Client: The target is the CarD-like/TRCF RNAP-interacting domain-containing protein from Eubacteriales.

Target sequence: MEVVMFQQGEYIMYSYHGACFIDEIKESTIDKETKLYYIMHPFNEKSKIMTPVDNDKVRMRPIMPAEKAEEVLRTVSCDNIFTITDRKKKDQFYTQILKDGNPMQLIKVITSILIDEQEKIAAGKKMSTTDKRILDKAERLLYPELSLALETEVETIKERVTSLFQEVV

Starting minibinder: NKMEKLKKELEKLAKKNGFKFQLSKKGKLRLYGEITADIYEKVKKIAKKLGVFDKLDIEIIAASPSEFEQ

In silico complex, binder last:
């Protein structure tokens, strides 16, 4: 039997889809090959994901512990931002962070965009469409994990981030 | 019909993004390959535009069938 790193009933962090709940672990035959699969669904999505338990082409990890989630939230600051000025390089860099999924970098992306947004609002300007898209993706990757780690709602996490940020701006 | 229109649109999307799919007449949709959140959102957008998203049973299979690789 293959080594099974995660169990039915757990949330895990799964590659591009973020937090996923493992509904079942079962053998399935796909393309004439029988393997043991995780069967799971992404946070707040109705779709089903099937991946071999030994898939080495996808990143899987546990939900961070509560202490780490608090640490991530404590880094929220107007001084914890990226200072890249070239728009094209910034967009490429942020996109790579979305692919990597590192929580400390994700919160820094979120903070950086929120500061830019506040500056634009103060100048009577609209938020960039690209920034809005990147912010939405970063929040969808990070906030569910934080909410699961701290056993609270995503809305509470979002309010906490925006509140902590506003106090230092 | 709407499922046939969905199939044609998904064929275009699959070719552009390098994934494979199977769609039944009853709305079982299996997506094979590295289906990122961006690709899945495009699938949802097409299905919603055609008014069939709520009728679909969508499975994402993170295995690349060797016989369907480009």
């Amino acid at each position: 039997m293959e080594v099974v790193m995660f169990q039915q009933g757990e949330y895990i962090m799964y590659s591009y889809h973020g937090a996923c709940f493992i509904d079942e672990i079962k053998e399935s035959t796909i393309d004439k090959e029988t393997k043991l699969y995780y069967i799971m669904h992404p946070f707040n999505e109705k779709s089903k994901i099937m991946t071999p338990v030994d898939n080495d082409k996808v990143r899987m990890r546990p939900i961070m512990p509560a202490e780490k989630a608090e640490e991530v939230l404590r880094t929220v600051s107007c001084d914890n931002i990226f200072t890249i000025t070239d728009r094209k390089k910034k967009d490429q860099f942020y996109t790579q962070i979305l692919k990597d999924g590192n929580p400390m970098q994700l919160i820094k992306v979120i903070t950086s965009i929120l500061i830019d947004e506040q500056e634009k609002i103060a100048a009577g300007k609209k938020m960039s469409t690209t920034d809005k898209r990147i912010l939405d993706k970063a929040e969808r990757l990070l906030y569910p994990e934080l909410s699961l780690a701290l056993e609270t709602e995503v809305e509470t996490i979002k309010e906490r981030v925006t509140s902590l940020f506003q106090e230092v701006v | 019909n709407k499922m046939e229109k969905l199939k044609k649109e998904l064929e275009k999307l699959a070719k552009k993004n390098g994934f494979k799919f199977q769609l039944s007449k009853k709305g079982k949709l299996r997506l094979y390959g590295e289906i990122t959140a961006d690709i899945y959102e495009k699938v949802k957008k097409i299905a919603k535009k055609l008014g069939v998203f709520d009728k679909l049973d969508i499975e994402i299979i993170a295995a690349s069938p060797s016989e369907f690789e480009q």

Consultant: Every structure and binding effect we discuss is a computed prediction, not a measurement.

Client: What does the first candidate, E59T in the binder's third strand, do?

Consultant: Computed binding goes up, making this the incumbent. Glutamate forms a salt bridge with target K48; threonine gives that up but rests against both K48 and M50. The added packing and threonine's preference for strands probably outweigh the lost charge pair.

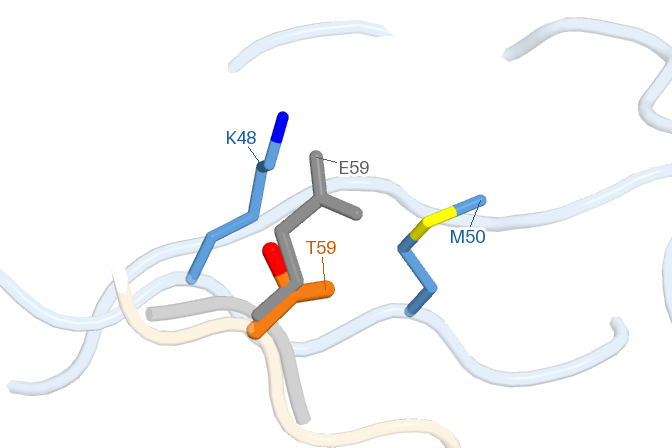
E59T beside target K48 and M50, with the old side chain gray, the new one orange and target residues blue. Only one of the repeated predictions is pictured each time, with dashes for its possible hydrogen bonds; the discussion ignores those that don't recur across predictions.

Client: And R30N, in the second strand?

Consultant: Predicted affinity is essentially unchanged, so R30 stays. Neither side chain keeps steady contact with the target.

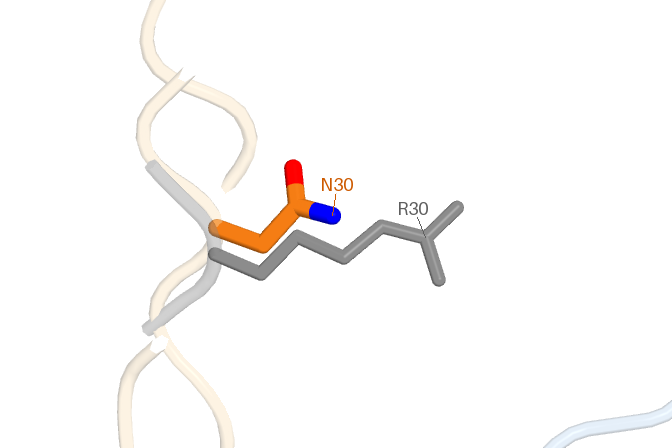
R30N, with no target residue near enough to draw.

Client: What about T59D?

Consultant: That swap is expected to hurt, and T59 remains. Aspartate still meets target K48 but loses M50, and two backbone hydrogen bonds to target K46 disappear. Its poor fit to strands may unsettle this stretch.

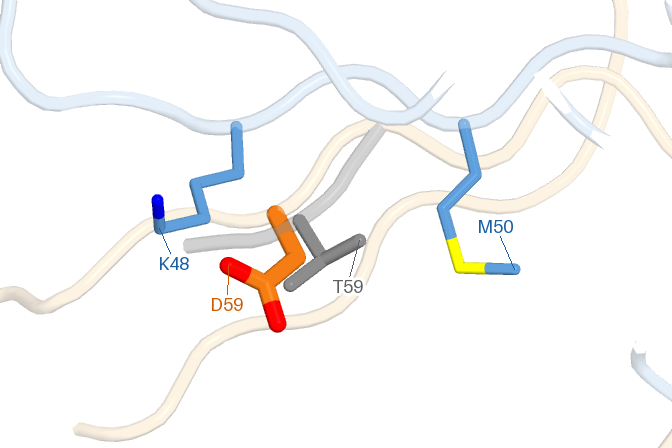
T59D with target K48 and M50.

Client: How does A37I, in the second helix, fare?

Consultant: Computed binding holds level, so A37 stays. Alanine only grazes target Y16 and H17, whereas isoleucine gains a backbone hydrogen bond with Y16 and reaches target L141. The extra contacts bring no evident benefit.

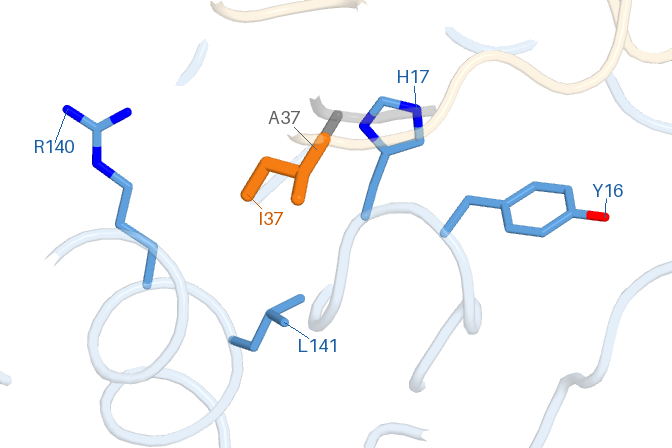
A37I with target Y16, H17, R140 and L141.

Client: Back in the third strand, what does I60L do?

Consultant: Predicted affinity increases, and L60 joins T59 in the incumbent. Both isomers lie against target I49 and pair their backbone with target K48 and M50. Elsewhere, binder A37 gains a backbone hydrogen bond with target Y16, so leucine's shape may let the surfaces settle together better.

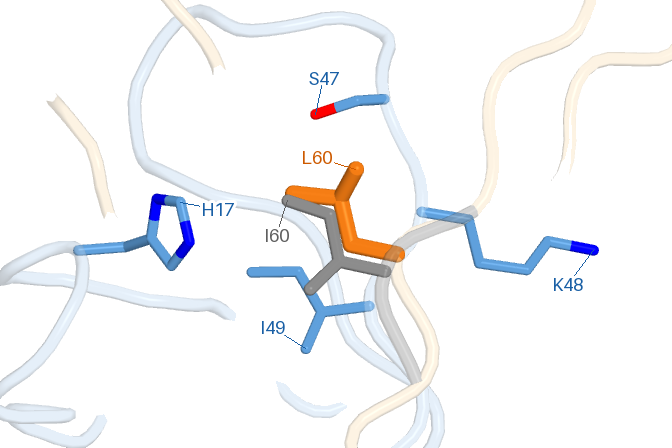
I60L with target H17, S47, K48 and I49.

Client: Suppose glutamate now returns, with T59E?

Consultant: Computed binding goes down, so the incumbent stands. Glutamate touches target K48 but not M50, again suggesting that threonine's wider contact matters. Binder Y32 also loses target I30, though binder A63 picks it up.

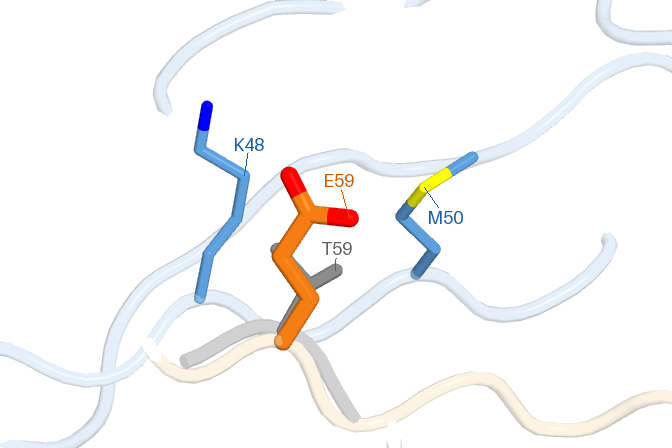
T59E with target K48 and M50.

Client: What comes of K42E, a charge reversal in the second helix?

Consultant: It is expected to make little difference and is not kept. Neither residue engages the target steadily, which may be why either charge is tolerated.

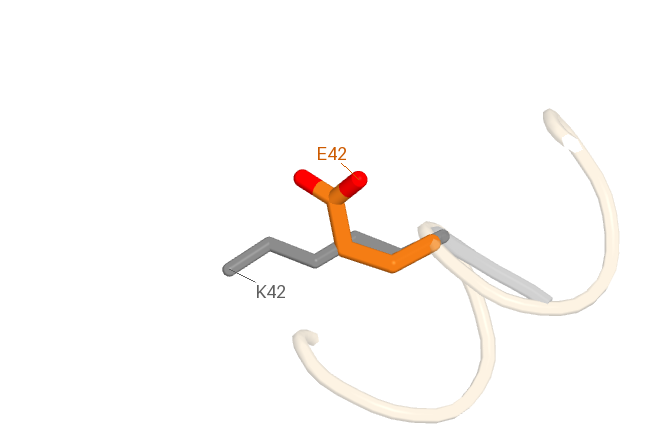
K42E, with no target residue within drawing range.

Client: And I58Q, in the third strand?

Consultant: Predicted affinity decreases sharply, so I58 stays. Glutamine preserves the backbone bond with target K48 but loses isoleucine's packing against target S47. Binder A37's bond to target Y16 also goes. A branched, nonpolar side chain seems to seat this strand better than a flexible, polar one.

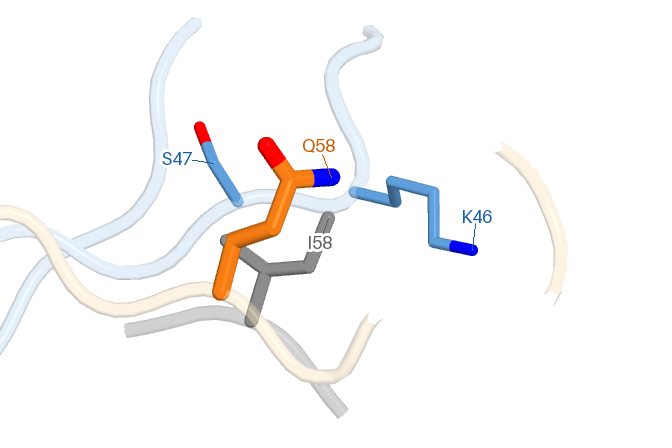
I58Q with target K46 and S47.

Client: What happens with the loop swap F53K?

Consultant: Computed binding falls, and the incumbent keeps F53. Phenylalanine lies against target K46 and makes a backbone hydrogen bond to it, while lysine holds no lasting contact. The ring probably suits the hydrocarbon stem of K46, where another positive charge could be repelled.

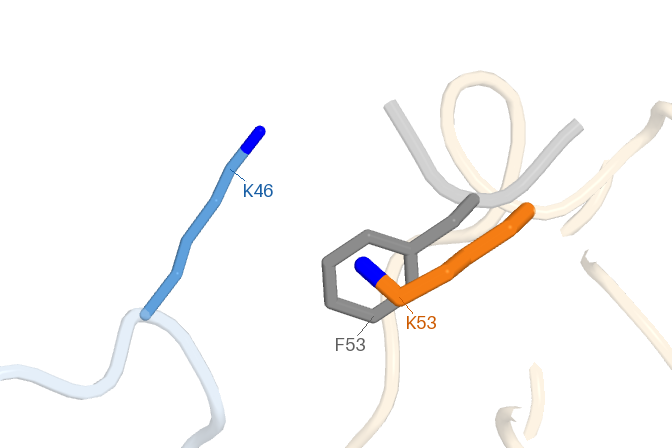
F53K with target K46.

Client: How about L60F?

Consultant: This candidate is expected to hurt badly, so L60 remains. Phenylalanine retains leucine's backbone bonds and contact with target I49, and also reaches target H17 and S47. Those contacts alone don't explain the loss; the ring may be too bulky for the site.

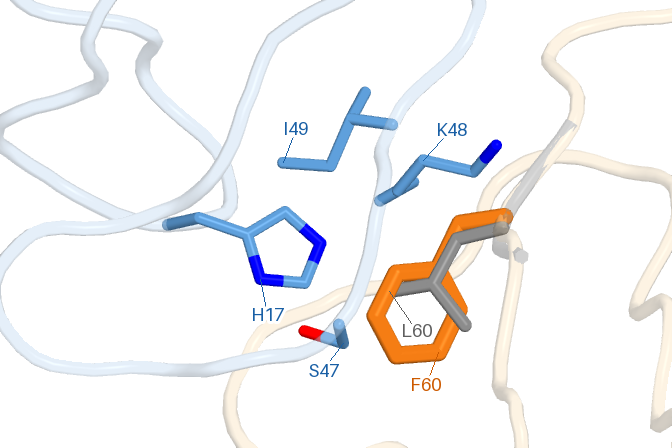
L60F with target H17, S47, K48 and I49.

Client: What does the pair F53K/L60D give?

Consultant: Predicted affinity drops steeply, and neither swap is kept. The binder can no longer be placed confidently on the target, so its new contacts are unknown. Putting a charge where leucine meets nonpolar target I49 is plausibly costly, but F53K is already unfavorable alone, and no candidate carries only L60D.

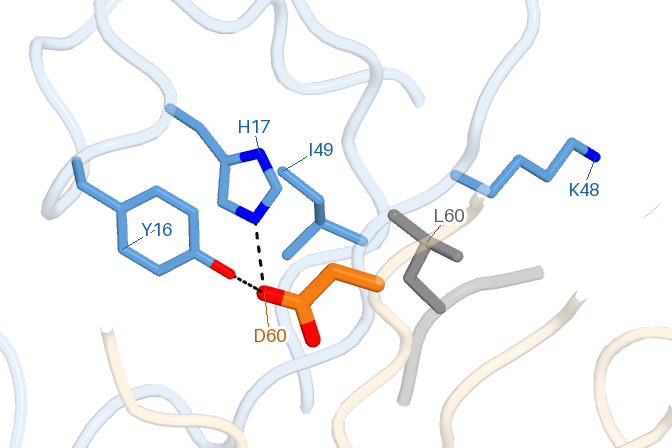
L60D with target Y16, H17, K48 and I49.

Client: And T59Q?

Consultant: Computed binding goes down, leaving T59 in place. Glutamine only brushes target K48 and misses M50. Since it is neutral, negative charge cannot be the whole problem with aspartate and glutamate. All three lack threonine's branching next to the backbone and its M50 contact.

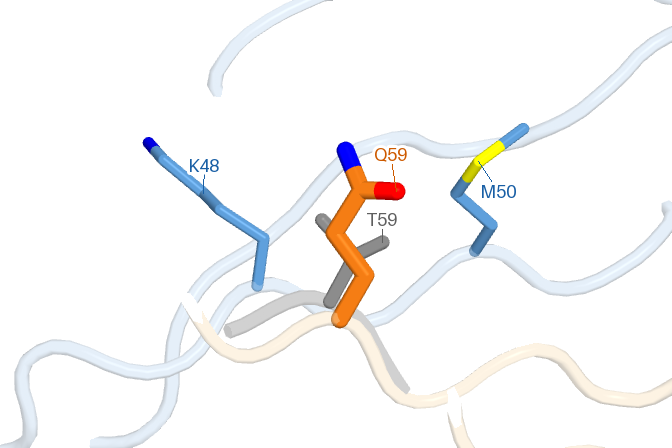
T59Q with target K48 and M50.

Client: What about M3F/P65V, in loops near opposite ends of the binder?

Consultant: Together they are expected to help, and both enter the incumbent. Position 3 has no steady target contact either way, and valine sits against target D31 as proline does. Binder T36 gains packing with target Y16, and binder A63 with target I30. Replacing proline might let the tail adjust, but neither swap can be credited separately.

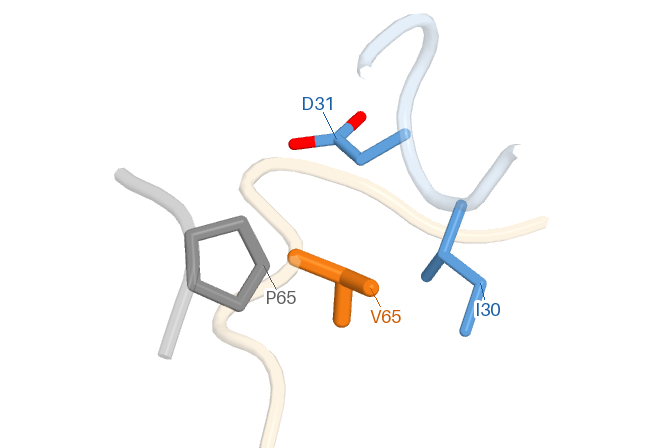
P65V with target I30 and D31.

Client: How does L56P do, in the loop before the third strand?

Consultant: Predicted affinity decreases greatly, so L56 is retained. Leucine's backbone hydrogen bond to target K46 vanishes, with no steady contact from proline to replace it. Proline lacks an amide hydrogen and restricts the backbone, either of which could disrupt this loop. The salt bridge from binder E41 to target R140 is lost too.

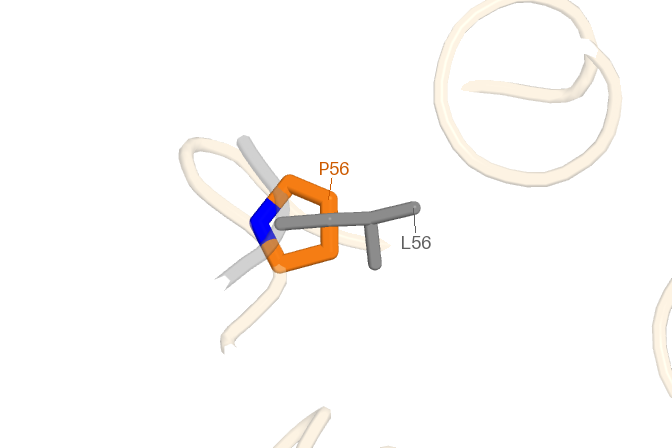
L56P, with no target residue close enough to show.

Client: What of E41L, in the second helix?

Consultant: Computed binding hardly moves, and E41 stays. Glutamate pairs with target R140 but sits near the like charge of target E45. Leucine merely skims E45, while binder Y40 gains packing and a hydrogen bond there. The lost attraction may be offset by these gains and the relief from repulsion.

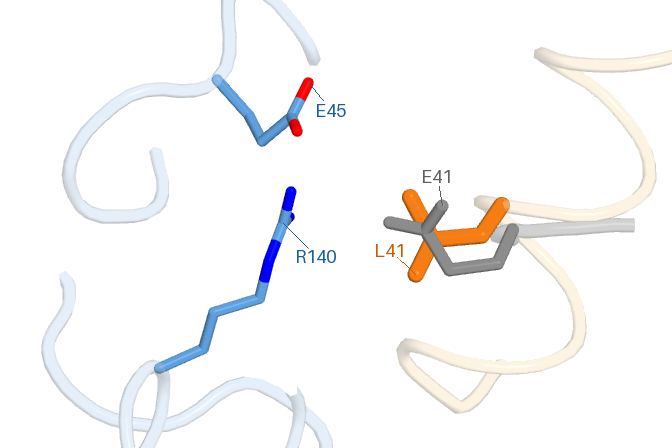
E41L with target E45 and R140.

Client: And the loop swap K55R?

Consultant: Predicted affinity is about the same, so the incumbent is unchanged. Lysine has no stable target contact, and arginine keeps the charge while only just reaching target K46.

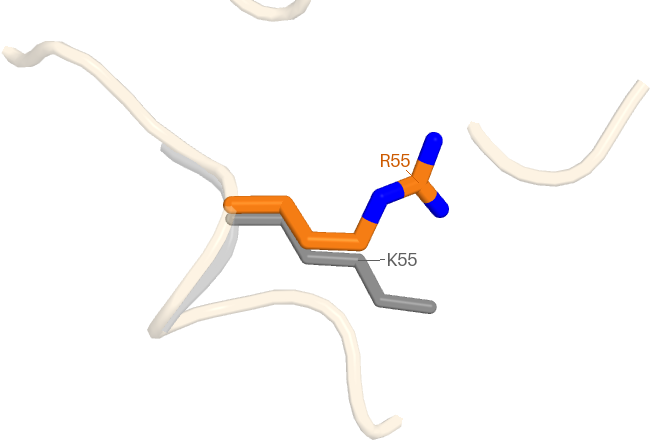
K55R, with no target residue near enough to include.

Client: Which design comes out best overall?

Consultant: The incumbent carrying M3F/E59T/I60L/P65V. Its computed binding is far better than the starting design's, and its interface is modelled with confidence.

Final sequence: NKFEKLKKELEKLAKKNGFKFQLSKKGKLRLYGEITADIYEKVKKIAKKLGVFDKLDITLIAASVSEFEQ

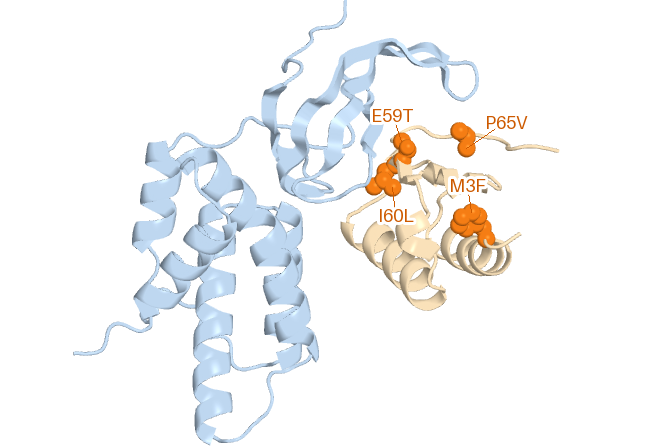
The final complex, with the target pale blue, the binder pale orange and side chains that differ from the start as orange spheres.

Client: So what does this target want from a binder?

Consultant: The predictions favor a strand pairing, with the backbone of binder I58, L60 and A62 hydrogen-bonded along target K48 and M50. Side chains matter even when that pairing survives. Binder position 58 prefers nonpolar isoleucine to glutamine, 59 prefers threonine lying across target K48 and M50, and 60 prefers leucine against target I49. Just before the strand, the binder's aromatic F53 and the backbone of L56 hold target K46.

Around this core, binder residues 34 to 37 meet target Y16 and H17, and binder D38, E41 and K44 form salt bridges with target K137, R140 and E45, respectively, though E41 appears replaceable. The binder's tail rests on target I30 and D31, with V65 supported only in combination with F3.

The predictions argue against proline at 56, lysine at 53, glutamine at 58, and aspartate, glutamate or glutamine at 59. At 60 they disfavor phenylalanine and probably a negative charge. The swaps at 30, 37, 42 and 55 change little, and extra contacts alone do not ensure higher predicted affinity.